# A nanobody against a Cellulosilyticum ArsR family transcriptional regulator

Target, the ArsR family regulator: MQMRDVRNLIVELTNSEKDFLIYILDKLIKAKGYKLIVLRDQLVKLGYADKTIRNVIRLLAVAEIIKHHSTGRKQELISVCGIASFYNLIKELGVR

Starting nanobody, numbered sequentially: EVQLVESGGGLVQAGGSLRLSCVASGITISDNSLAWYRQPPGNERDWVATIVQDLTFYADSVKGRFTVSRDNAKNTLYLQMNSLEPEDTATYYCWDQDNGIWGQGTLVTVSS

This is the structural model for those sequences.
């Protein structure tokens, strides 16, 4: 994934989607093996809209930044597969 | 009891500055993902800024004018708002994204 492609992904996001993207990227960086089980009902209880969660996960998967597998009942297994694009996305979203 | 309490809102003229505070009690917010949201009158809450570890992120509409920060010793999240515009008029909320806790909000009114 080129830097230009990452910028295009960010331009299409709503503000709520950008905020969730920042949240999930932070959890992926901290996760062992860059793997995370996403429980969408729990994220909704934290305050995220279910549509926001689904849209961001799908966009990251389409962009080949993560691999995504739905295990049913609003449970998503995600793992980073495009590590360069992953870090480029973090950089483009904000300042370190 | 777990609470986030915002303060520092008020009436300010366009071009002015305000600093908002969000004090946590009953939890420690160090190292948490923390955000500011705002709700303009008659609209939905909208994202303003997020701080994660030592990284800060901003909505395009506030980038360069607002600065999010925290003071772990005071268990407090801040939003420094400069060059305020009438479009910044909103109730501002802090949010601990790791614990799912919102503050009650503080009203900012920016007049022409």
């Amino acid at each position: 994934m080129q830097m230009r492609d990452v910028r295009n992904l960010i331009v299409e996001l709503t503000n709520s989607e950008k905020d969730f993207l920042i949240y999930i990227l932070d959890k992926l960086i901290k996760a062992k093996g860059y793997k995370l089980i996403v429980l969408r009902d729990q994220l909704v209880k934290l305050g995220y809209a279910d549509k926001t969660i689904r849209n961001v996960i799908r966009l990251l998967a389409v962009a080949e930044i993560i691999k995504h597998h739905s295990t049913g009942r609003k449970q998503e297994l995600i793992s980073v597969c495009g590590i360069a694009s992953f870090y480029n996305l973090i950089k483009e979203l904000g300042v370190r | 009891e777990v609470q986030l309490v915002e303060s520092g809102g008020g009436l300010v003229q366009a071009g002015g500055s305000l600093r908002l505070s969000c004090v946590a009690s009953g939890i420690t917010i160090s190292d948490n993902s923390l955000a500011w949201y705002r709700q303009p009158p008659g609209n939905e809450r909208d994202w303003v800024a997020t701080i994660v570890q030592d990284l800060t992120f901003y909505a395009d509409s506030v980038k360069g004018r607002f600065t999010v920060s925290r003071d772990n010793a005071k268990n407090t999240l801040y939003l420094q708002m400069n060059s305020l515009e009438p479009e910044d008029t909103a109730t501002y909320y802090c949010w601990d994204q790791d614990n799912g806790i919102w503050g009650q909000g503080t009203l900012v009114t920016v007049s022409s």

All structures and binding outcomes here are computed predictions, with no experiment behind them.

## The CDR3 and CDR2 contacts

For the Q97Y variant, the predicted strength of binding shrank sharply. In CDR3, Q97 had hydrogen-bonded to target D19 and Y48 and rested against Y23. The candidate had no reliable pose, perhaps because a bulky ring could not reproduce those bonds in this arrangement.

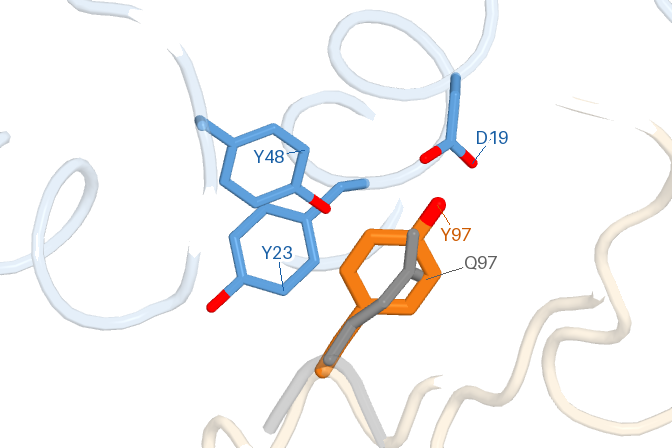
Q97Y overlaid on the earlier pose near target D19, Y23 and Y48, with the old side chain gray, the new one orange and target residues blue. These views use one predicted model apiece and draw its polar contacts as dashes; the text counts only contacts that most of the models share.

The call for F57R+A59P, both in CDR2, was that predicted binding fell steeply. F57 had lain against target I22, L93 and G94, while A59 only grazed target N15. No dependable pose emerged. Either a charge on that greasy patch or proline's backbone constraint could have been responsible.

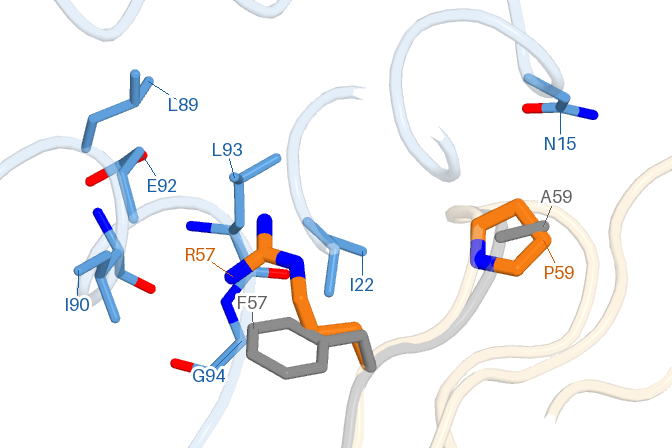
F57R+A59P overlaid on the earlier pose near target N15, I22, L93 and G94.

Following Q53L, the binder was predicted to bind far more weakly. Q53 in CDR2 had leaned on target K30, and the leucine variant could not be placed with confidence. That contact alone hardly explained so large a drop.

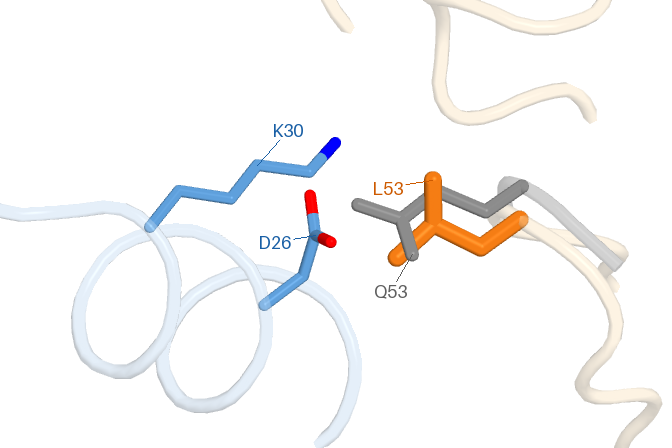
Q53L near target D26 and K30.

With F57L+D98G present, the binder's modelled hold loosened greatly, leaving no trustworthy pose. Leucine offered the target's I22/L93 patch less surface than phenylalanine, and glycine removed the salt bridge from binder D98 to target K27. Either loss might have mattered.

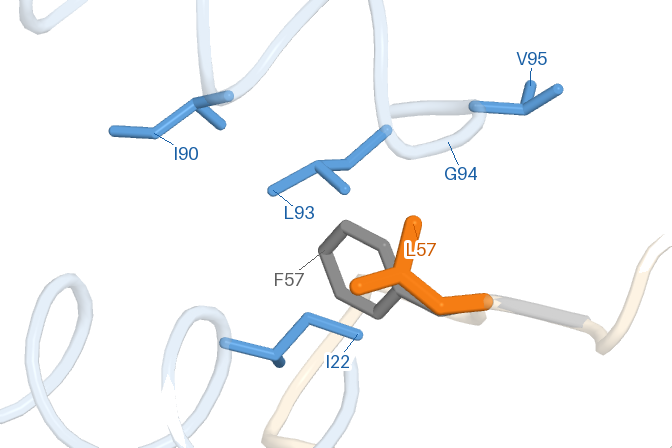
F57L overlaid on the earlier pose near target I22, L93 and G94.

For D31P+F57N, computed binding strength dropped heavily, again without a credible pose. D31 in CDR1 had only brushed target K30. Small, polar asparagine seemed a poor substitute on F57's hydrophobic patch, though proline could also have distorted CDR1.

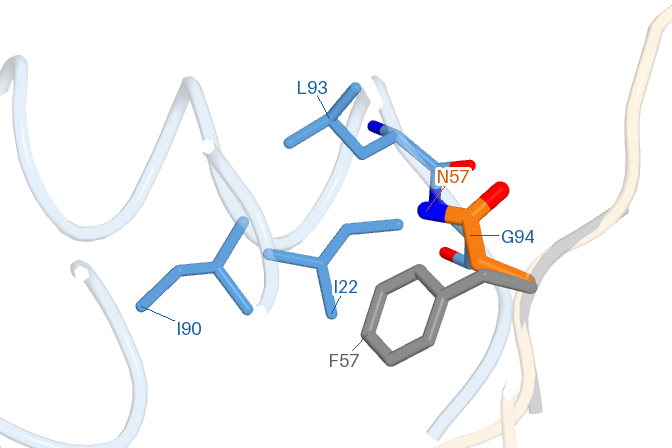
F57N overlaid on the earlier pose near target I22, L93 and G94.

The prediction for A59L+D98S was that binding went far down, and the pose was uncertain. Leucine added bulk beside target N15, while neutral serine could not keep the salt bridge to target K27. The starting design remained the incumbent.

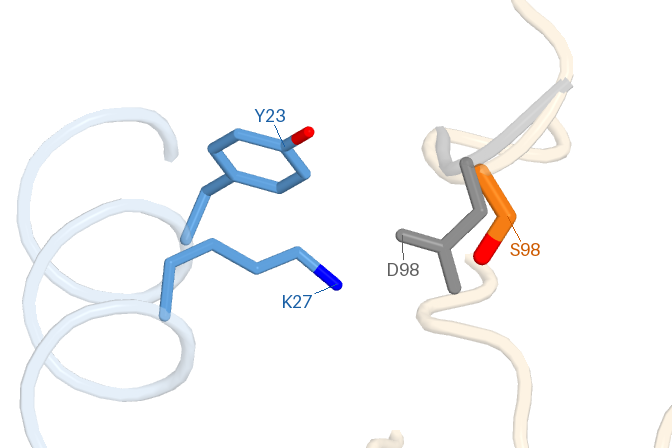
D98S overlaid on the earlier pose near target Y23 and K27.

## CDR2 along the target's helix and tail

Following V52L+Q53L, the binder was predicted to bind far more strongly, and this candidate became the incumbent. L52 lay against target D26 as valine had, while position 53 left target K30 and lightly touched I29.

The whole pose shifted. Binder S33 gained a hydrogen bond to target K30, the W47 backbone bonded to target N15, and T50 settled against target I22. Binder W47 and T50 both gave up hydrogen bonds to target D19, and W47 lost its packing against N15. Since Q53L alone had fared badly, the longer side chain at 52 may have enabled the new seating, although V52L was never tested by itself.

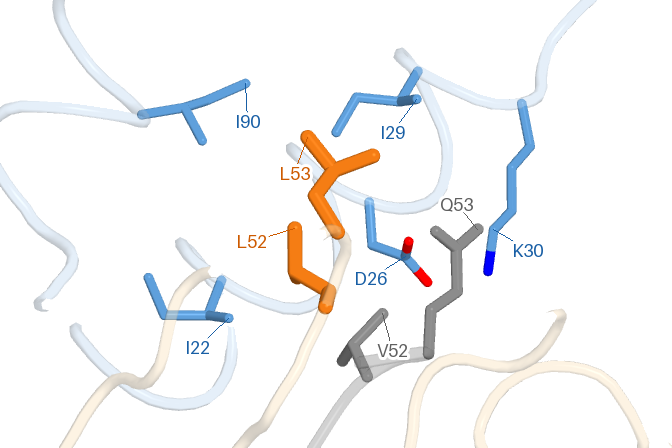
V52L+Q53L near target I22, D26, I29 and K30.

With D54Q+T56R added, the expected hold loosened severely and no convincing pose remained. In CDR2, D54 had skimmed target V95 and R96, and T56 had hydrogen-bonded to the V95 backbone. Removing an acid and adding a base near target R96 may have caused repulsion or upset that pairing.

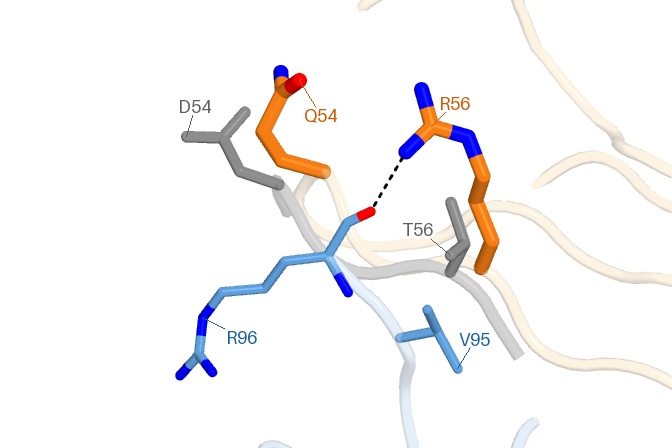
D54Q+T56R near target V95 and R96.

## Position 97 and the CDR2 side of the interface

For Q97Y on the new incumbent, predicted binding strength grew, and the swap was kept. In the shifted pose, Q97 had been bonding to target D26 rather than D19 and Y48. Tyrosine traded that bond for packing against target Y23 and D26, preserving a backbone hydrogen bond to K27. The swap that had hurt the starting design now helped, probably because its ring faced different surroundings.

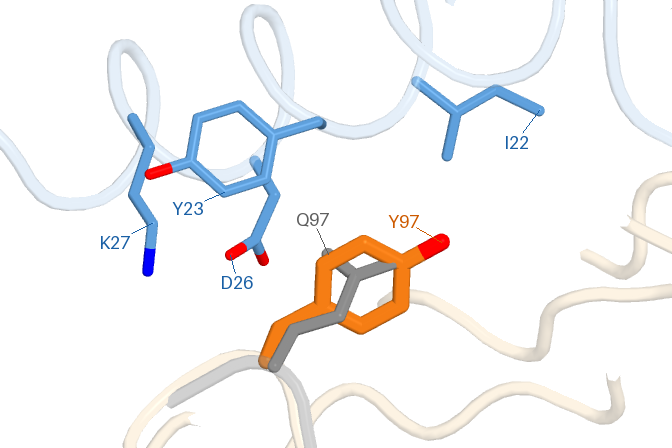
Q97Y near target I22, Y23, D26 and K27.

The call for A59Q was that predicted binding stayed about flat, so the incumbent stood. Glutamine made fuller contact with target N15, and binder D46 gained a hydrogen bond to the same residue. However, binder W47 lost contact with target I22, and Y97 with target D26. These changes may have cancelled out.

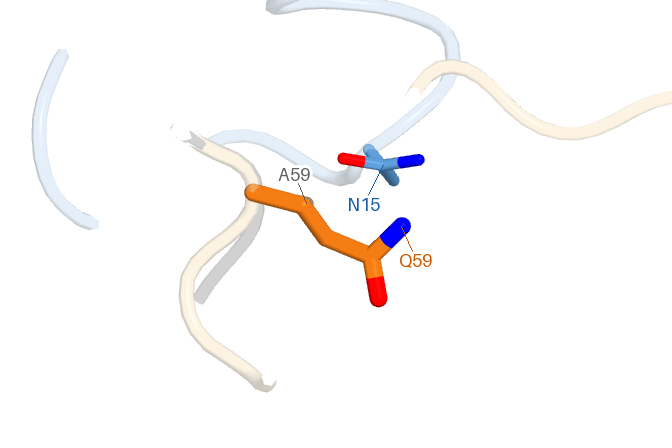
A59Q near target N15.

Following L52Y+F57W, the binder was predicted to bind much more weakly, with no settled pose. Both swaps enlarged side chains already resting on the target, L52 on D26 and F57 on I22, L93 and G94. Crowding at either site was plausible.

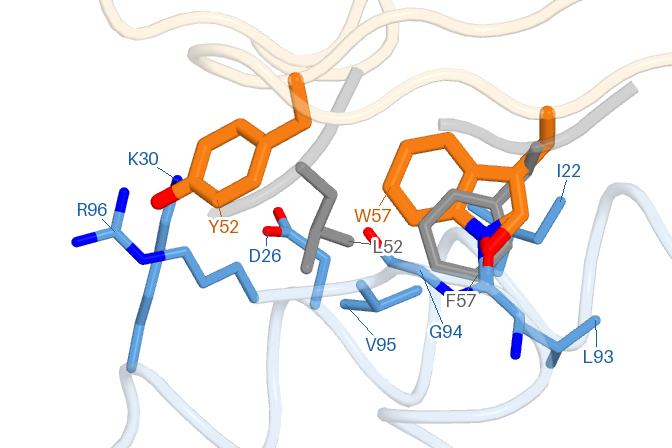
L52Y+F57W near target I22, D26, L93 and G94.

## CDR3 beside target Y23 and K27, and the flanking loops

With N32H+G100E present, the modelled hold tightened, making this the incumbent. Neither original residue had touched the target consistently. H32 in CDR1 merely grazed target K30, whereas E100 in CDR3 formed a salt bridge with target K27 and both hydrogen-bonded to and packed against Y23. Binder L52 also reached target I29, while L55 left target G94. The contacts pointed to glutamate, but the two swaps were not separated.

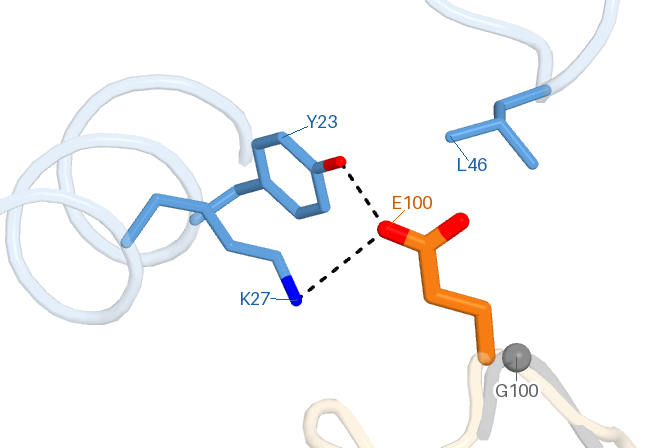
G100E near target Y23, K27 and L46.

For T50V+Y97R, predicted binding strength shrank greatly. V50 still touched target I22. R97 formed a salt bridge with target D19 and a hydrogen bond to Y48, and kept contact with Y23, but lost tyrosine's contacts with I22, D26 and K27. Binder L52 and L53 also left target I29, and E100 stopped packing on Y23. The new polar contacts, including a bridge from binder D54 to target R96, apparently could not repay these losses.

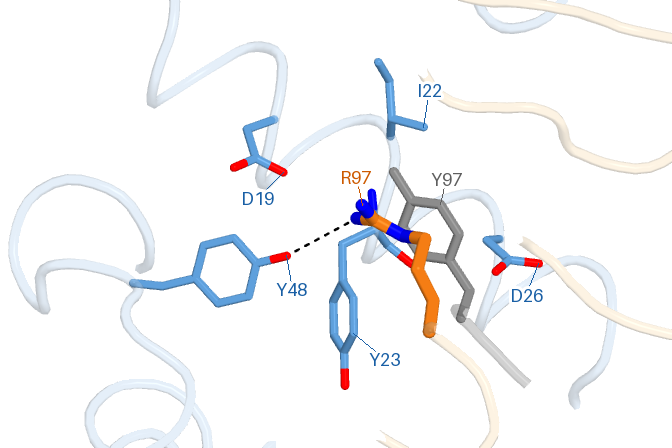
Y97R near target D19, I22, Y23, D26 and Y48.

The prediction for L55M+Y97F was that binding went down. F97 retained tyrosine's contacts despite lacking the hydroxyl. In CDR2, M55 kept target K91 and R96 but exchanged I90 for G94 and V95. Binder L52 lost target I29, a backbone bond to target N15 passed from W47 to D60, and E100 reached target L46. Reduced packing on the isoleucines might explain the decline, but neither swap was isolated.

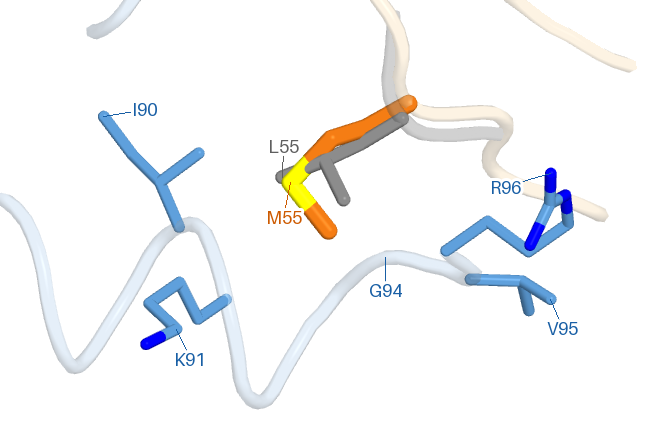
L55M near target I90, K91, G94, V95 and R96.

Following Y97H+E100D, the binder was predicted to bind far more weakly and could not be reliably placed. Histidine offered a smaller, more polar ring to target I22, Y23 and D26. Aspartate kept the charge but may have been too short to serve target Y23 and K27.

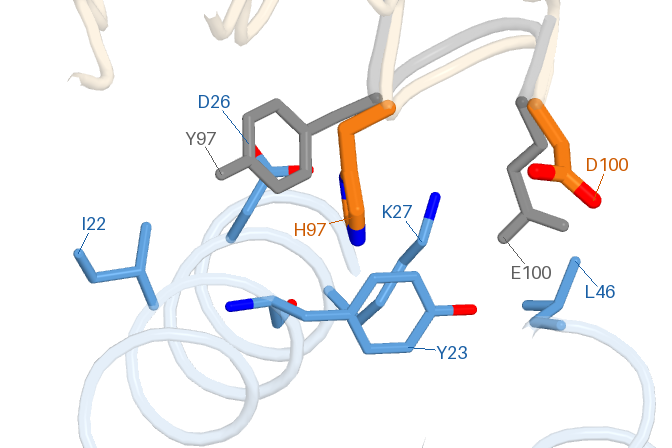
Y97H+E100D overlaid on the earlier pose near target I22, Y23, D26 and K27.

With E100F present, the expected hold loosened sharply. Phenylalanine touched target L46 but gave up the K27 salt bridge and the Y23 contacts. Binder L52 and L53 lost target I29 and Y97 lost target D26, although D54 gained a bridge to target R96. This single swap suggested that glutamate helped anchor the wider interface.

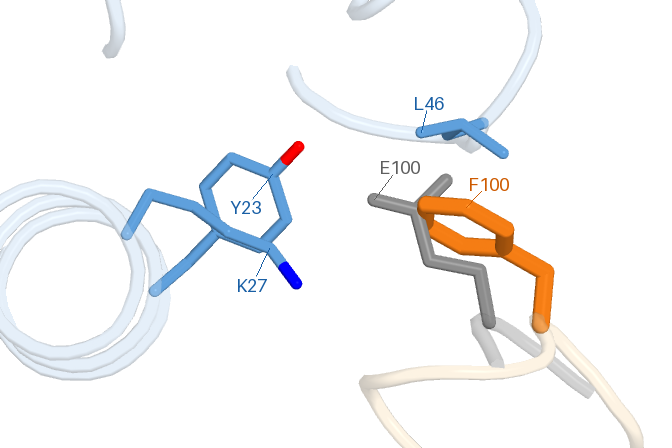
E100F near target Y23, K27 and L46.

## The whole interface

The best design carried N32H+V52L+Q53L+Q97Y+G100E. It had a confidently modelled interface and was predicted to bind far better than the start.

Final nanobody: EVQLVESGGGLVQAGGSLRLSCVASGITISDHSLAWYRQPPGNERDWVATILLDLTFYADSVKGRFTVSRDNAKNTLYLQMNSLEPEDTATYYCWDYDNEIWGQGTLVTVSS

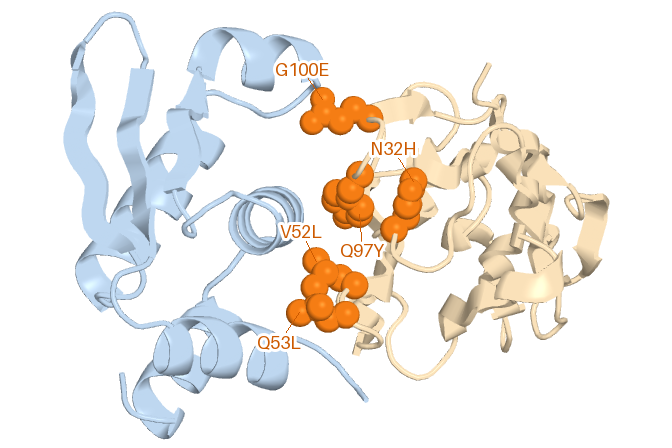
The final complex, with the target pale blue, the binder pale orange and side chains that differ from the start as orange spheres.

The predictions favored a hydrophobic CDR2 face: leucines at 52 and 53 together against target I29, L55 against target I90, and F57 on target I22, L93 and G94. Binder T56 held the target's V95 backbone. In this pose, CDR3 did best with tyrosine at 97 across target I22, Y23 and D26, and glutamate at 100 reaching Y23 and K27. Polar support came from binder Y37 to target D19, S33 to D26 and K30, D60 to K18, and D98 to K30.

The predictions argued against Q53L alone and against a hydrophobic ring at 100, while glutamine at 59 brought no clear gain. Every candidate that replaced F57, D98 or Y97, or changed D54 and T56, also fared worse, though always with paired swaps that left the cause uncertain.